The target is a GFA family protein from an unclassified Ruegeria bacterium, and the sequence used here may be just one domain of it.

Target sequence: MRGHCLCGKVAYEVSPPVLSCVSCHCDSCRRQCAAPMTTYFGVRDGQWRWTGEEPKRFNSSPGVERSFCPHCGTPISFRSTKMSDVLHLYVATLESPEALQPTLHVSHEEKLEWLKLGDDLPTCIGPDYTKVQPLPKA

The starting design is a 70-residue minibinder: QLPRFKSPEEAARYVERELGRARRLADQGDYDEAMDILYRLLAIAQEQAHQYREEIKRAMRRLRLVHPHV

Modelled complex:
């Protein structure tokens, strides 16, 4: 599976299967993506590589590193020390974003009230989806 | 799972008590525990104690500026 930013300069390749795919309603994801919610998927180190220019990184808080294209601003990924061997990439940056479907809403307590969704997916409190959908062992 | 309350007054007392506990945990450096409380309180406030939503969101925003989160 391949993905890239809006301008195409930041690009990546991922070896399936992905570990997770969730829709997040938290304030941090909304701000980074400038969107009412965002969907991301997790892959372990060794499942992914940059195939174009690497994104620029910043620490949004201690223990959380986020990335974006420095040319067009597209949000690309985040990594948390709570899941230090997992990179989360935004589904909207995939060449074929419909190839993955979210299985869970996380940080559902932070969902914007005016956002009305038509799915029946399970929800969880807070961002830690592993409490509901544990990761496969490495 | 979220606690259930018999009255709005009981819900309010619970939320105020737990906000105080989250603040004390944050002051002690227990940021993950403080955030876990705030996640649960916001879920309660969506269903049972709407008047606390903005106070809880402000508390979460303050912690996110200085502490680890997603």
């Amino acid at each position: 599976m391949r993905g890239h930013c809006l301008c195409g300069k930041v690009a990546y390749e991922v070896s399936p299967p992905v570990l997770s795919c969730v829709s997040c309603h938290c304030d941090s994801c909304r701000r980074q993506c400038a969107a009412p919610m965002t969907t991301y998927f997790g892959v372990r180190d060794g499942q992914w590589r940059w195939t174009g220019e690497e994104p620029k990184r910043f620490n949004s808080s201690p223990g959380v590193e986020r990335s974006f294209c420095p040319h067009c601003g597209t949000p690309i990924s985040f990594r948390s020390t709570k899941m230090s061997d997992v990179l989360h990439l935004y589904v909207a940056t995939l060449e074929s974003p419909e190839a993955l479907q979210p299985t869970l809403h996380v940080s559902h307590e932070e969902k914007l009230e005016w956002l009305k969704l038509g799915d029946d997916l399970p929800t969880c409190i807070g961002p830690d989806y592993t409490k509901v959908q544990p990761l496969p062992k490495a | 799972q979220l606690p259930r309350f018999k009255s709005p007054e009981e819900a309010a007392r619970y939320v105020e008590r737990e906000l105080g506990r989250a603040r004390r945990l944050a002051d002690q450096g227990d940021y993950d525990e403080a955030m876990d409380i705030l996640y649960r309180l916001l879920a309660i406030a969506q269903e049972q104690a709407h008047q606390y939503r903005e106070e809880i969101k402000r508390a979460m925003r303050r912690l996110r500026l200085v502490h680890p989160h997603v």

The site includes the target's acidic Glu109, Glu110 and Glu113, a loop running from Ile125 to Pro127, and a region around Ser61, Pro62, Phe78 and Lys82. The binder's second and third helices face the glutamates, its second helix and Leu2 meet the loop, and its C-terminal tail lies along the remaining region. All structures and outcomes described here come from computational prediction, and none has been measured.

Round 1 makes three replacements in the starting design, Leu2Ile, Arg53Glu and Arg64His, and predicted binding is much weaker. Originally, Leu2 rests against the target's Ile125, while Arg53 and Arg64 form salt bridges with its Glu113 and Glu110. The variant cannot be placed reliably, so its contacts are unknown. Removing positive charge and adding a carboxylate opposite an acidic surface is a plausible cause. The starting design is kept.

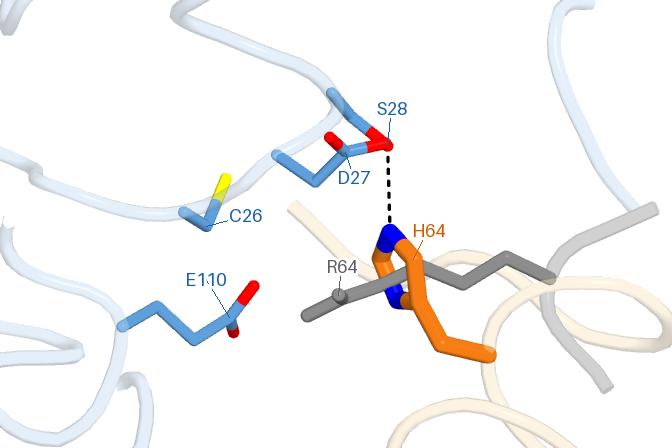
Arg64His is shown near target Cys26, Asp27, Ser28 and Glu110, with the old side chain gray, the new one orange and target residues blue. Only one of the repeated predictions is pictured each time, with dashes for its possible hydrogen bonds; the description keeps to bonds found in a majority of the models.

Round 2 combines Arg64Lys, Pro68Asp and Val70Glu, and the design is predicted to bind more weakly. Again no trustworthy arrangement emerges. Lysine keeps the charge that paired with target Glu110, but the tail now carries acids where Pro68 met the target's Pro62 and Val70 met its Phe78 and Pro127. Such nonpolar partners probably compensate poorly for stripping water from a charge. The variant is dropped.

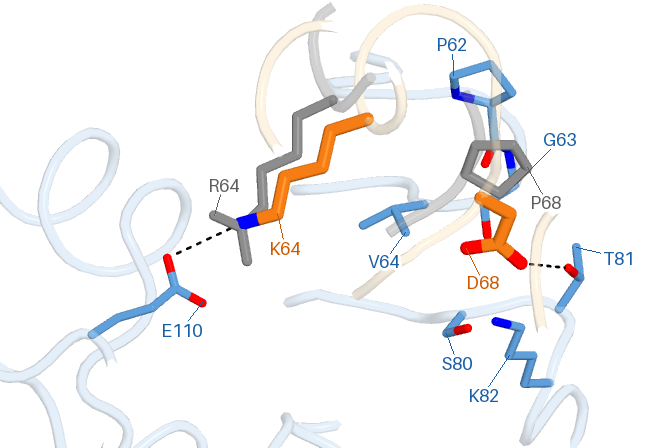
Pro68Asp and Arg64Lys appear with target residues including Pro62, Lys82 and Glu110.

With His50Arg and His67Ser in round 3, predicted binding is improved. His50 had no lasting contact, whereas the longer, positively charged Arg50 forms a salt bridge with target Glu113. Ser67 only grazes the target's Ser61 and Pro62, as histidine did, and the binder's Pro68 loses its packing on Pro62. The new bridge is the likeliest explanation, though the replacements are not separated. Both are carried forward.

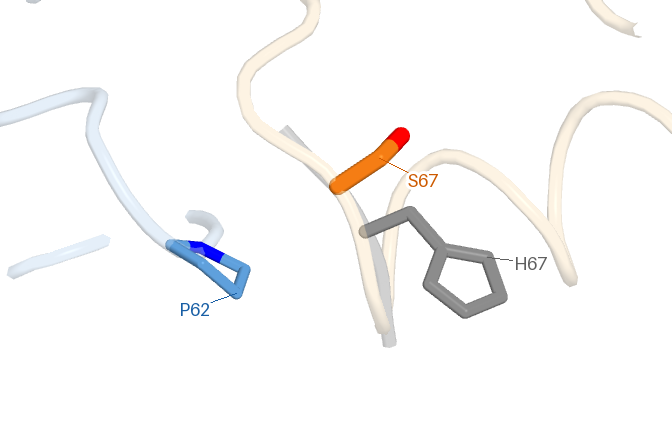
His67Ser is drawn beside target Pro62.

Round 4 introduces Leu65Pro, Val66Phe and Pro68Met, which together are expected to help. Positions 65 and 66 stay at the fringe of the interface, but the flexible, nonpolar Met68 settles against target Pro62, which Pro68 only brushed. The binder's His69 and Val70 gain hydrogen bonds to target Tyr129, while His69 gives up a backbone bond to target Ser61. The benefit may come from reseating the whole tail. This becomes the best design so far.

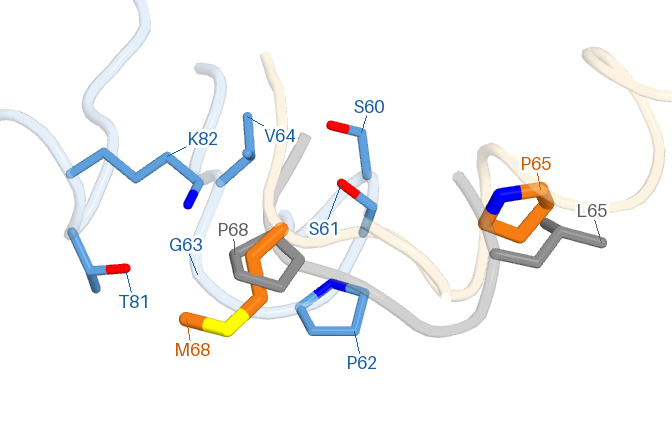
Pro68Met and Leu65Pro are shown with the target's Ser60 to Val64, Thr81 and Lys82.

In round 5, Gln46Asn and Val70Pro give stronger predicted binding. The shorter Asn46 preserves the hydrogen bond to the backbone of target Glu109. Pro70 loses valine's backbone bond to target Tyr129, but still lies against that residue and Phe78, and adds the target's Val64. A rigid ring may suit this hydrophobic patch, although either replacement could be responsible. Both are kept.

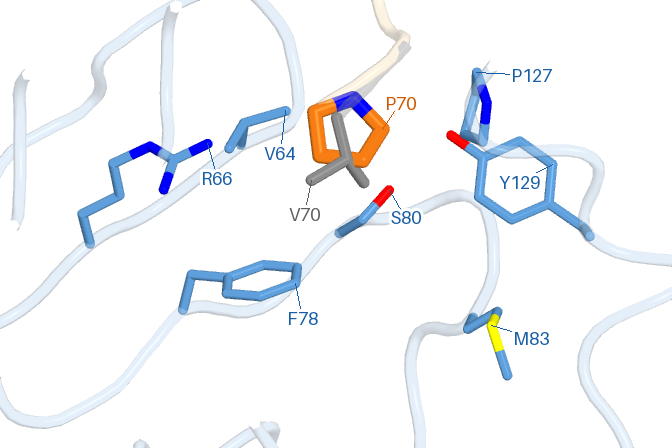
Val70Pro is shown among target residues including Val64, Phe78, Pro127 and Tyr129.

Round 6 tries Tyr39Phe and Leu42Met, leaving predicted binding essentially unchanged. Phe39 covers the target's Glu109, Gly126 and Pro127 just as tyrosine does, suggesting that the hydroxyl contributes little. Met42 keeps leucine's contact with target Glu109 but loses that with Glu110. Neither replacement is adopted.

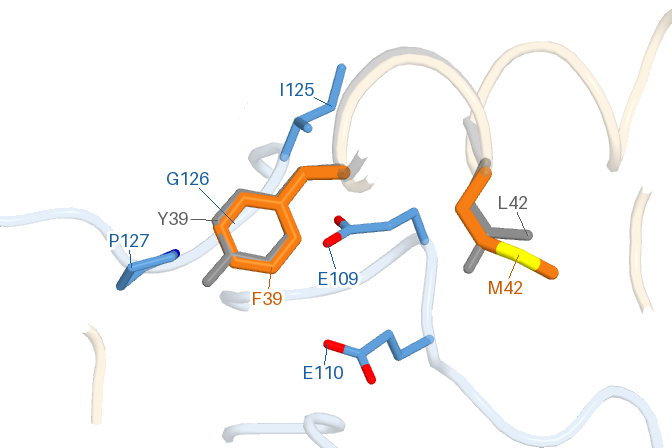
Tyr39Phe and Leu42Met appear with the target's Glu109, Glu110 and Ile125 to Pro127.

Leu2Ala and Arg53Tyr follow in round 7, and the design is predicted to bind far more weakly. The small Ala2 hardly reaches target Ile125. Tyr53 gives up the salt bridge with target Glu113 for a hydrogen bond to the backbone of Glu109, while the binder's Asn46 loses its own bond there. The bridge from binder Asp32 to target Lys82 also disappears. A neutral hydrogen bond apparently cannot offset these losses, and the pair is discarded.

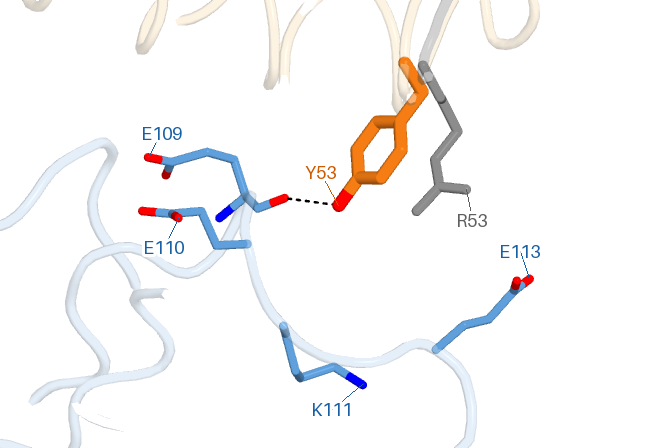
Arg53Tyr is drawn near target Glu109, Glu110, Lys111 and Glu113.

Round 8 brings Leu2Met, Arg50Met and Pro70Ala, and predicted binding is sharply reduced. Met2 does not hold leucine's contact with target Ile125, and uncharged Met50 cannot pair with target Glu113. Ala70 restores a backbone bond to target Tyr129 but no longer packs against Val64. With separate parts of the interface disturbed at once, the blame cannot be assigned. The round 5 design stands.

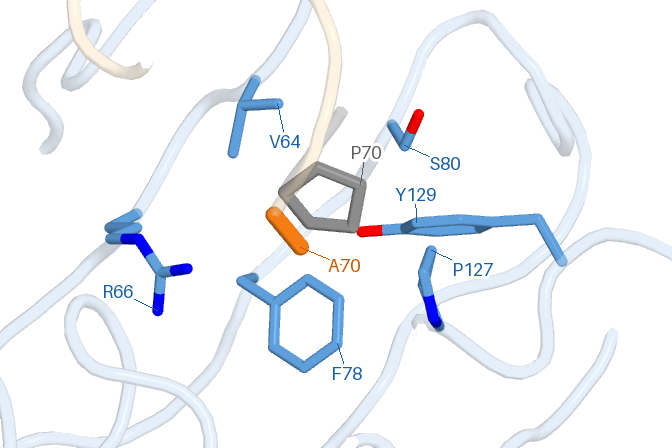
Pro70Ala is shown with target residues including Val64, Phe78 and Tyr129.

Round 9 applies Phe66Val and Met68Pro, restoring two starting residues, and predicted binding is weaker. Position 66 skims target Pro62 either way. Pro68 packs against target Lys82 in place of Pro62, while the binder's His69 and Pro70 lose contact with the target's Pro127 and Val64, respectively. This points tentatively to position 68 as an influence on how the tail sits. The reversions are not kept.

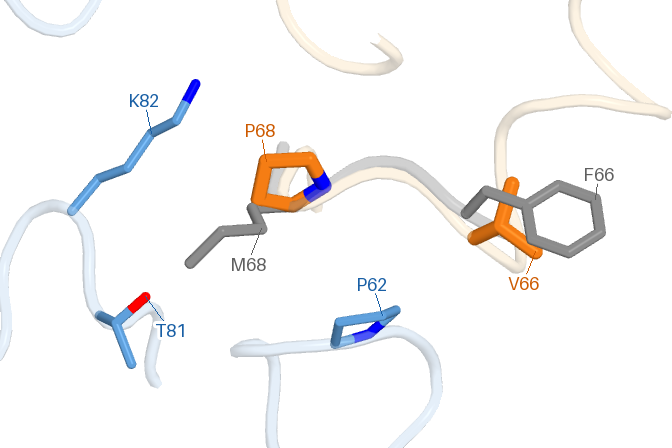
Met68Pro and Phe66Val appear beside target Pro62, Thr81 and Lys82.

The round 10 replacements, Arg50His, Pro65Leu and Met68Pro, are expected to hurt a great deal. His50 loses the salt bridge to target Glu113, and position 65 remains peripheral. Pro68 again moves from the target's Pro62 to its Lys82, this time with a backbone hydrogen bond to Ser80, and binder Pro70 again leaves target Val64. The missing bridge may explain why the drop exceeds that of round 9. The variant is set aside.

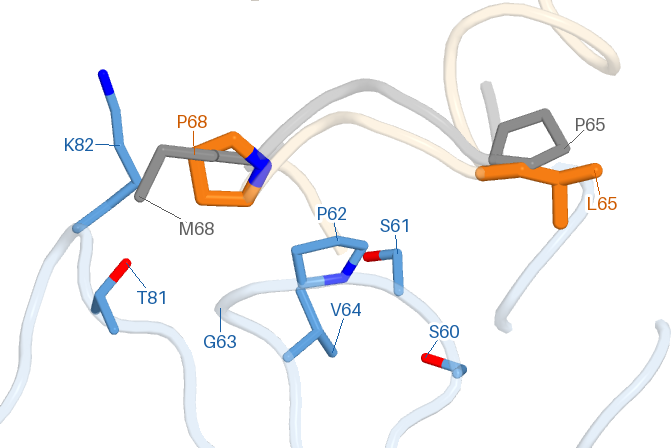
Met68Pro and Pro65Leu are drawn with the target's Ser60 to Val64, Thr81 and Lys82.

Round 11 pairs Leu2Gln with Met60Ala, and predicted binding falls steeply. Polar Gln2 makes no lasting contact where leucine met target Ile125, and Ala60 loses methionine's packing against target Glu110. Even a charged residue like glutamate offers a carbon chain to pack on, which alanine is probably too short to reach. The binder's tail also sheds contacts. Neither replacement is retained.

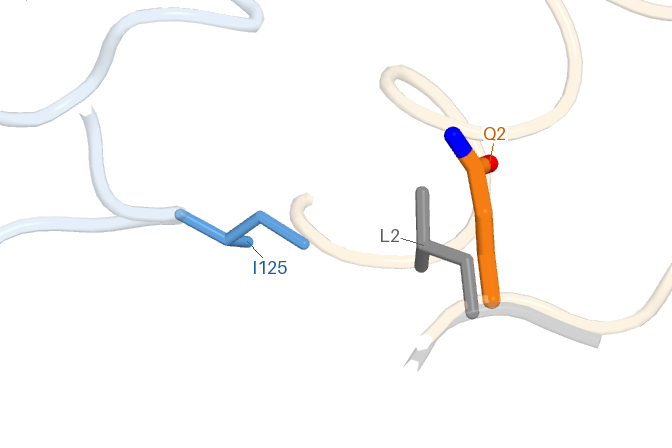
Leu2Gln is shown next to target Ile125.

After Glu16Arg, Arg40Ile and Ser67Ala in round 12, predicted binding is about the same. Position 16 has no regular partner on the target, and position 40 only brushes its Ile125, before and after. Ala67 keeps serine's hydrogen bond to target Ser61, which is made through the backbone and so needs no hydroxyl. The best design so far does not change.

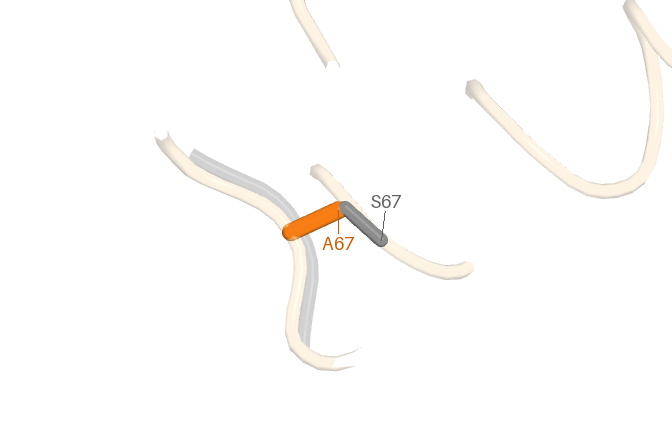
Ser67Ala is shown with no target residue close enough to be drawn.

Round 13 installs Ala43Gln, Asn46Gln and Arg53Gln, and predicted binding is far weaker. No reliable complex is obtained, so only the old contacts can guide us. Ala43 fits against target Ile125, where glutamine may be too bulky, and Gln53 lacks the charge for a bridge to target Glu113. Gln46 is a less likely culprit, since it bonded to target Glu109 in earlier designs. None is carried forward.

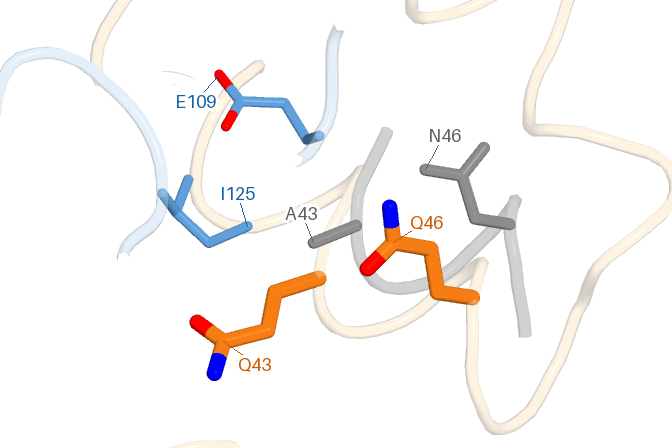
Ala43Gln and Asn46Gln appear with target Glu109 and Ile125.

Round 14 makes Glu16Lys and Arg40Ile, and the design is predicted to bind more tightly. Lys16, like the glutamate before it, has no lasting target contact, and Ile40 just grazes target Ile125, as arginine did. In the binder's tail, Pro70 exchanges target Tyr129 for Ser80, and His69 leaves target Pro127. These contacts do not explain the gain, or why the similar round 12 showed none. This is now the best design so far.

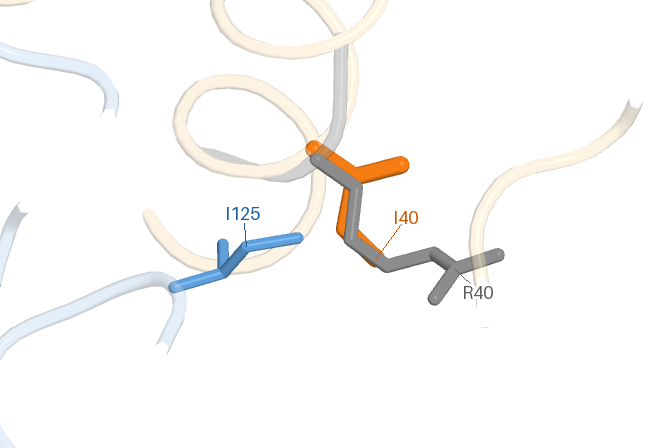
Arg40Ile is drawn beside target Ile125.

Arg4Glu and Met68Pro, in round 15, reduce predicted binding. Neither residue at position 4 engages the target consistently. Pro68 trades the target's Pro62 for Lys82 and a backbone bond to Ser80, while binder Pro70 loses its packing on target Val64 and Ser80. The recurring pattern strengthens the case for Met68, although a longer-range charge effect from Glu4 cannot be excluded. The round 14 design is kept.

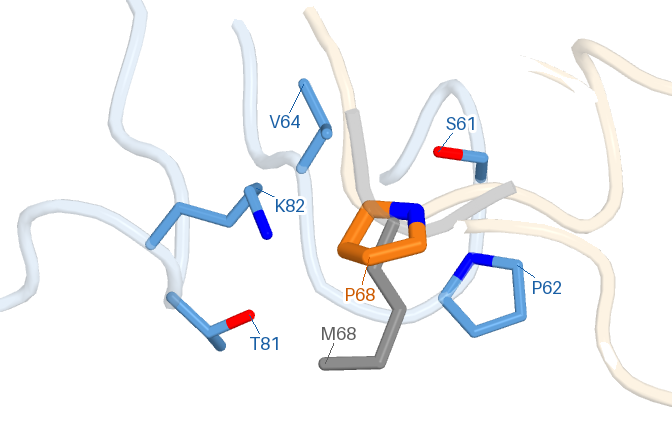
Met68Pro is shown with target Ser61, Pro62, Val64, Thr81 and Lys82.

Round 16 tests Tyr39Phe with Arg50Gln, and the pair is expected to hurt. Phe39 keeps tyrosine's contacts with the target's Glu109, Gly126 and Pro127, but neutral Gln50 loses the salt bridge to its Glu113. Because Tyr39Phe seemed harmless in round 6, the missing charge is the more probable cause. The variant is dropped.

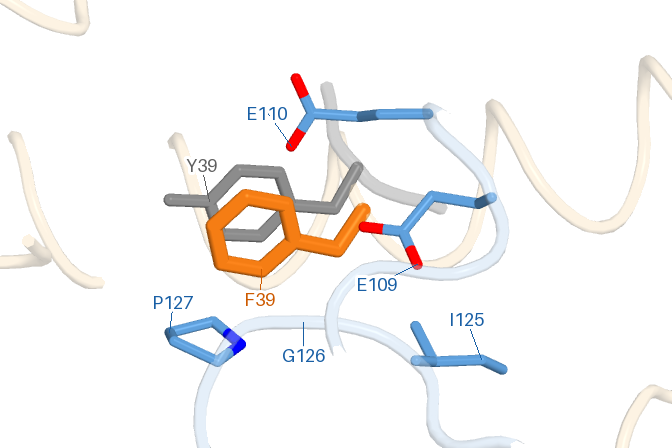
Tyr39Phe appears with the target's Glu109, Glu110 and Ile125 to Pro127.

With Tyr39Trp and Arg64Lys in round 17, the design is predicted to bind more weakly. The larger Trp39 ring meets the same target residues as tyrosine. Lys64, although still positive, loses the bridge to target Glu110 and merely skims the target's Ser28 and Ser61. Arginine's reach and broad guanidinium group may be needed here, though tryptophan's bulk could also carry a cost. Neither is adopted.

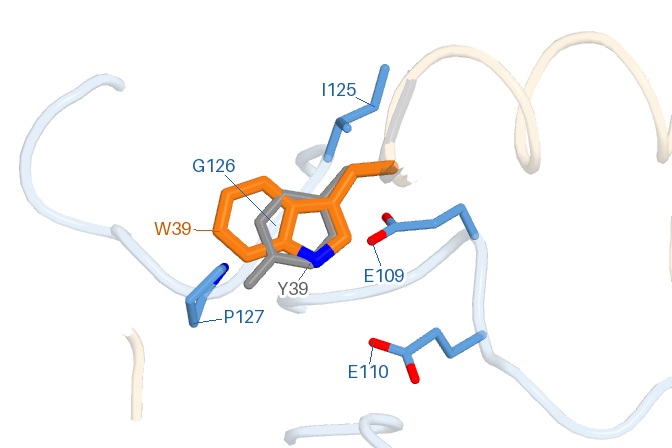
Tyr39Trp is drawn against the target's Glu109, Glu110 and Ile125 to Pro127.

Round 18 combines Arg53Glu and Ser67Glu, and predicted binding is greatly reduced. Glu53 loses the salt bridge to target Glu113 and probably repels that residue. Glu67 keeps the backbone bond to target Ser61 and adds a hydrogen bond to Ser28, but the binder's Met68 leaves target Pro62, and its Pro70 leaves target Ser80 and Pro127. The pair is discarded.

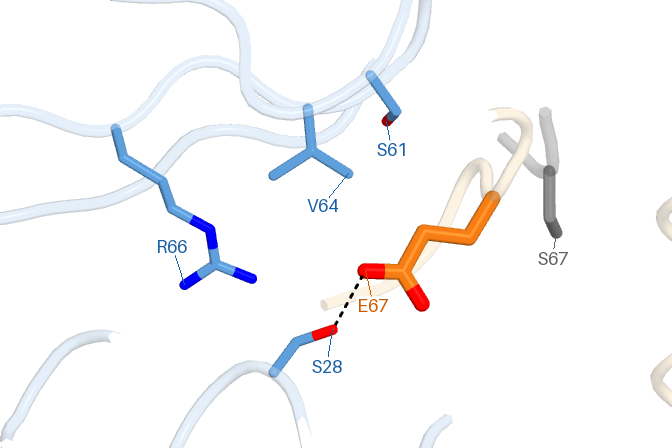
Ser67Glu is shown with target Ser28, Ser61, Val64 and Arg66.

The best design overall is the one from round 14, carrying Glu16Lys, Arg40Ile, Gln46Asn, His50Arg, Leu65Pro, Val66Phe, His67Ser, Pro68Met and Val70Pro. It is predicted to bind far more tightly than the starting design, and its interface is modelled with confidence.

Final sequence: QLPRFKSPEEAARYVKRELGRARRLADQGDYDEAMDILYILLAIANEQARQYREEIKRAMRRLRPFSMHP

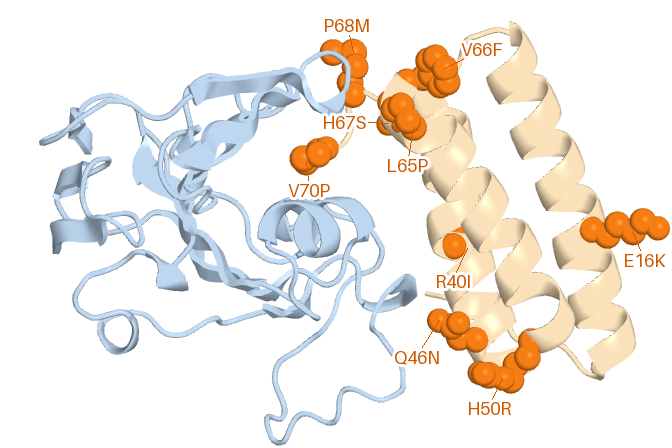
The whole final complex is shown with the target pale blue, the binder pale orange and side chains that differ from the start as orange spheres.

Since replacements always came in groups, the lessons rest on recurring patterns. Most clearly, the predictions favor arginine opposite the target's acidic patch: binder Arg50 and Arg53 for Glu113, and Arg64 for Glu110. Every variant that gives up one of these has weaker predicted binding, even with lysine at position 64.

Around those bridges, the predictions favor close nonpolar packing. Binder Leu2 and the small Ala43 meet target Ile125, an aromatic tyrosine or phenylalanine at 39 covers target Gly126 and Pro127, and Leu42 and Met60 lie along the target's glutamates. Binder Asn46 bonds to the backbone of target Glu109, and Asp32 pairs with target Lys82. In the binder's tail, the preference is for a small residue at 67 whose backbone bonds to target Ser61, methionine at 68 against target Pro62, and proline at 70 against target Val64 and Phe78. The changes to avoid, on these predictions, are neutral or acidic residues at the interface arginines, substitutes for Leu2, acids in the tail and a return to proline at 68.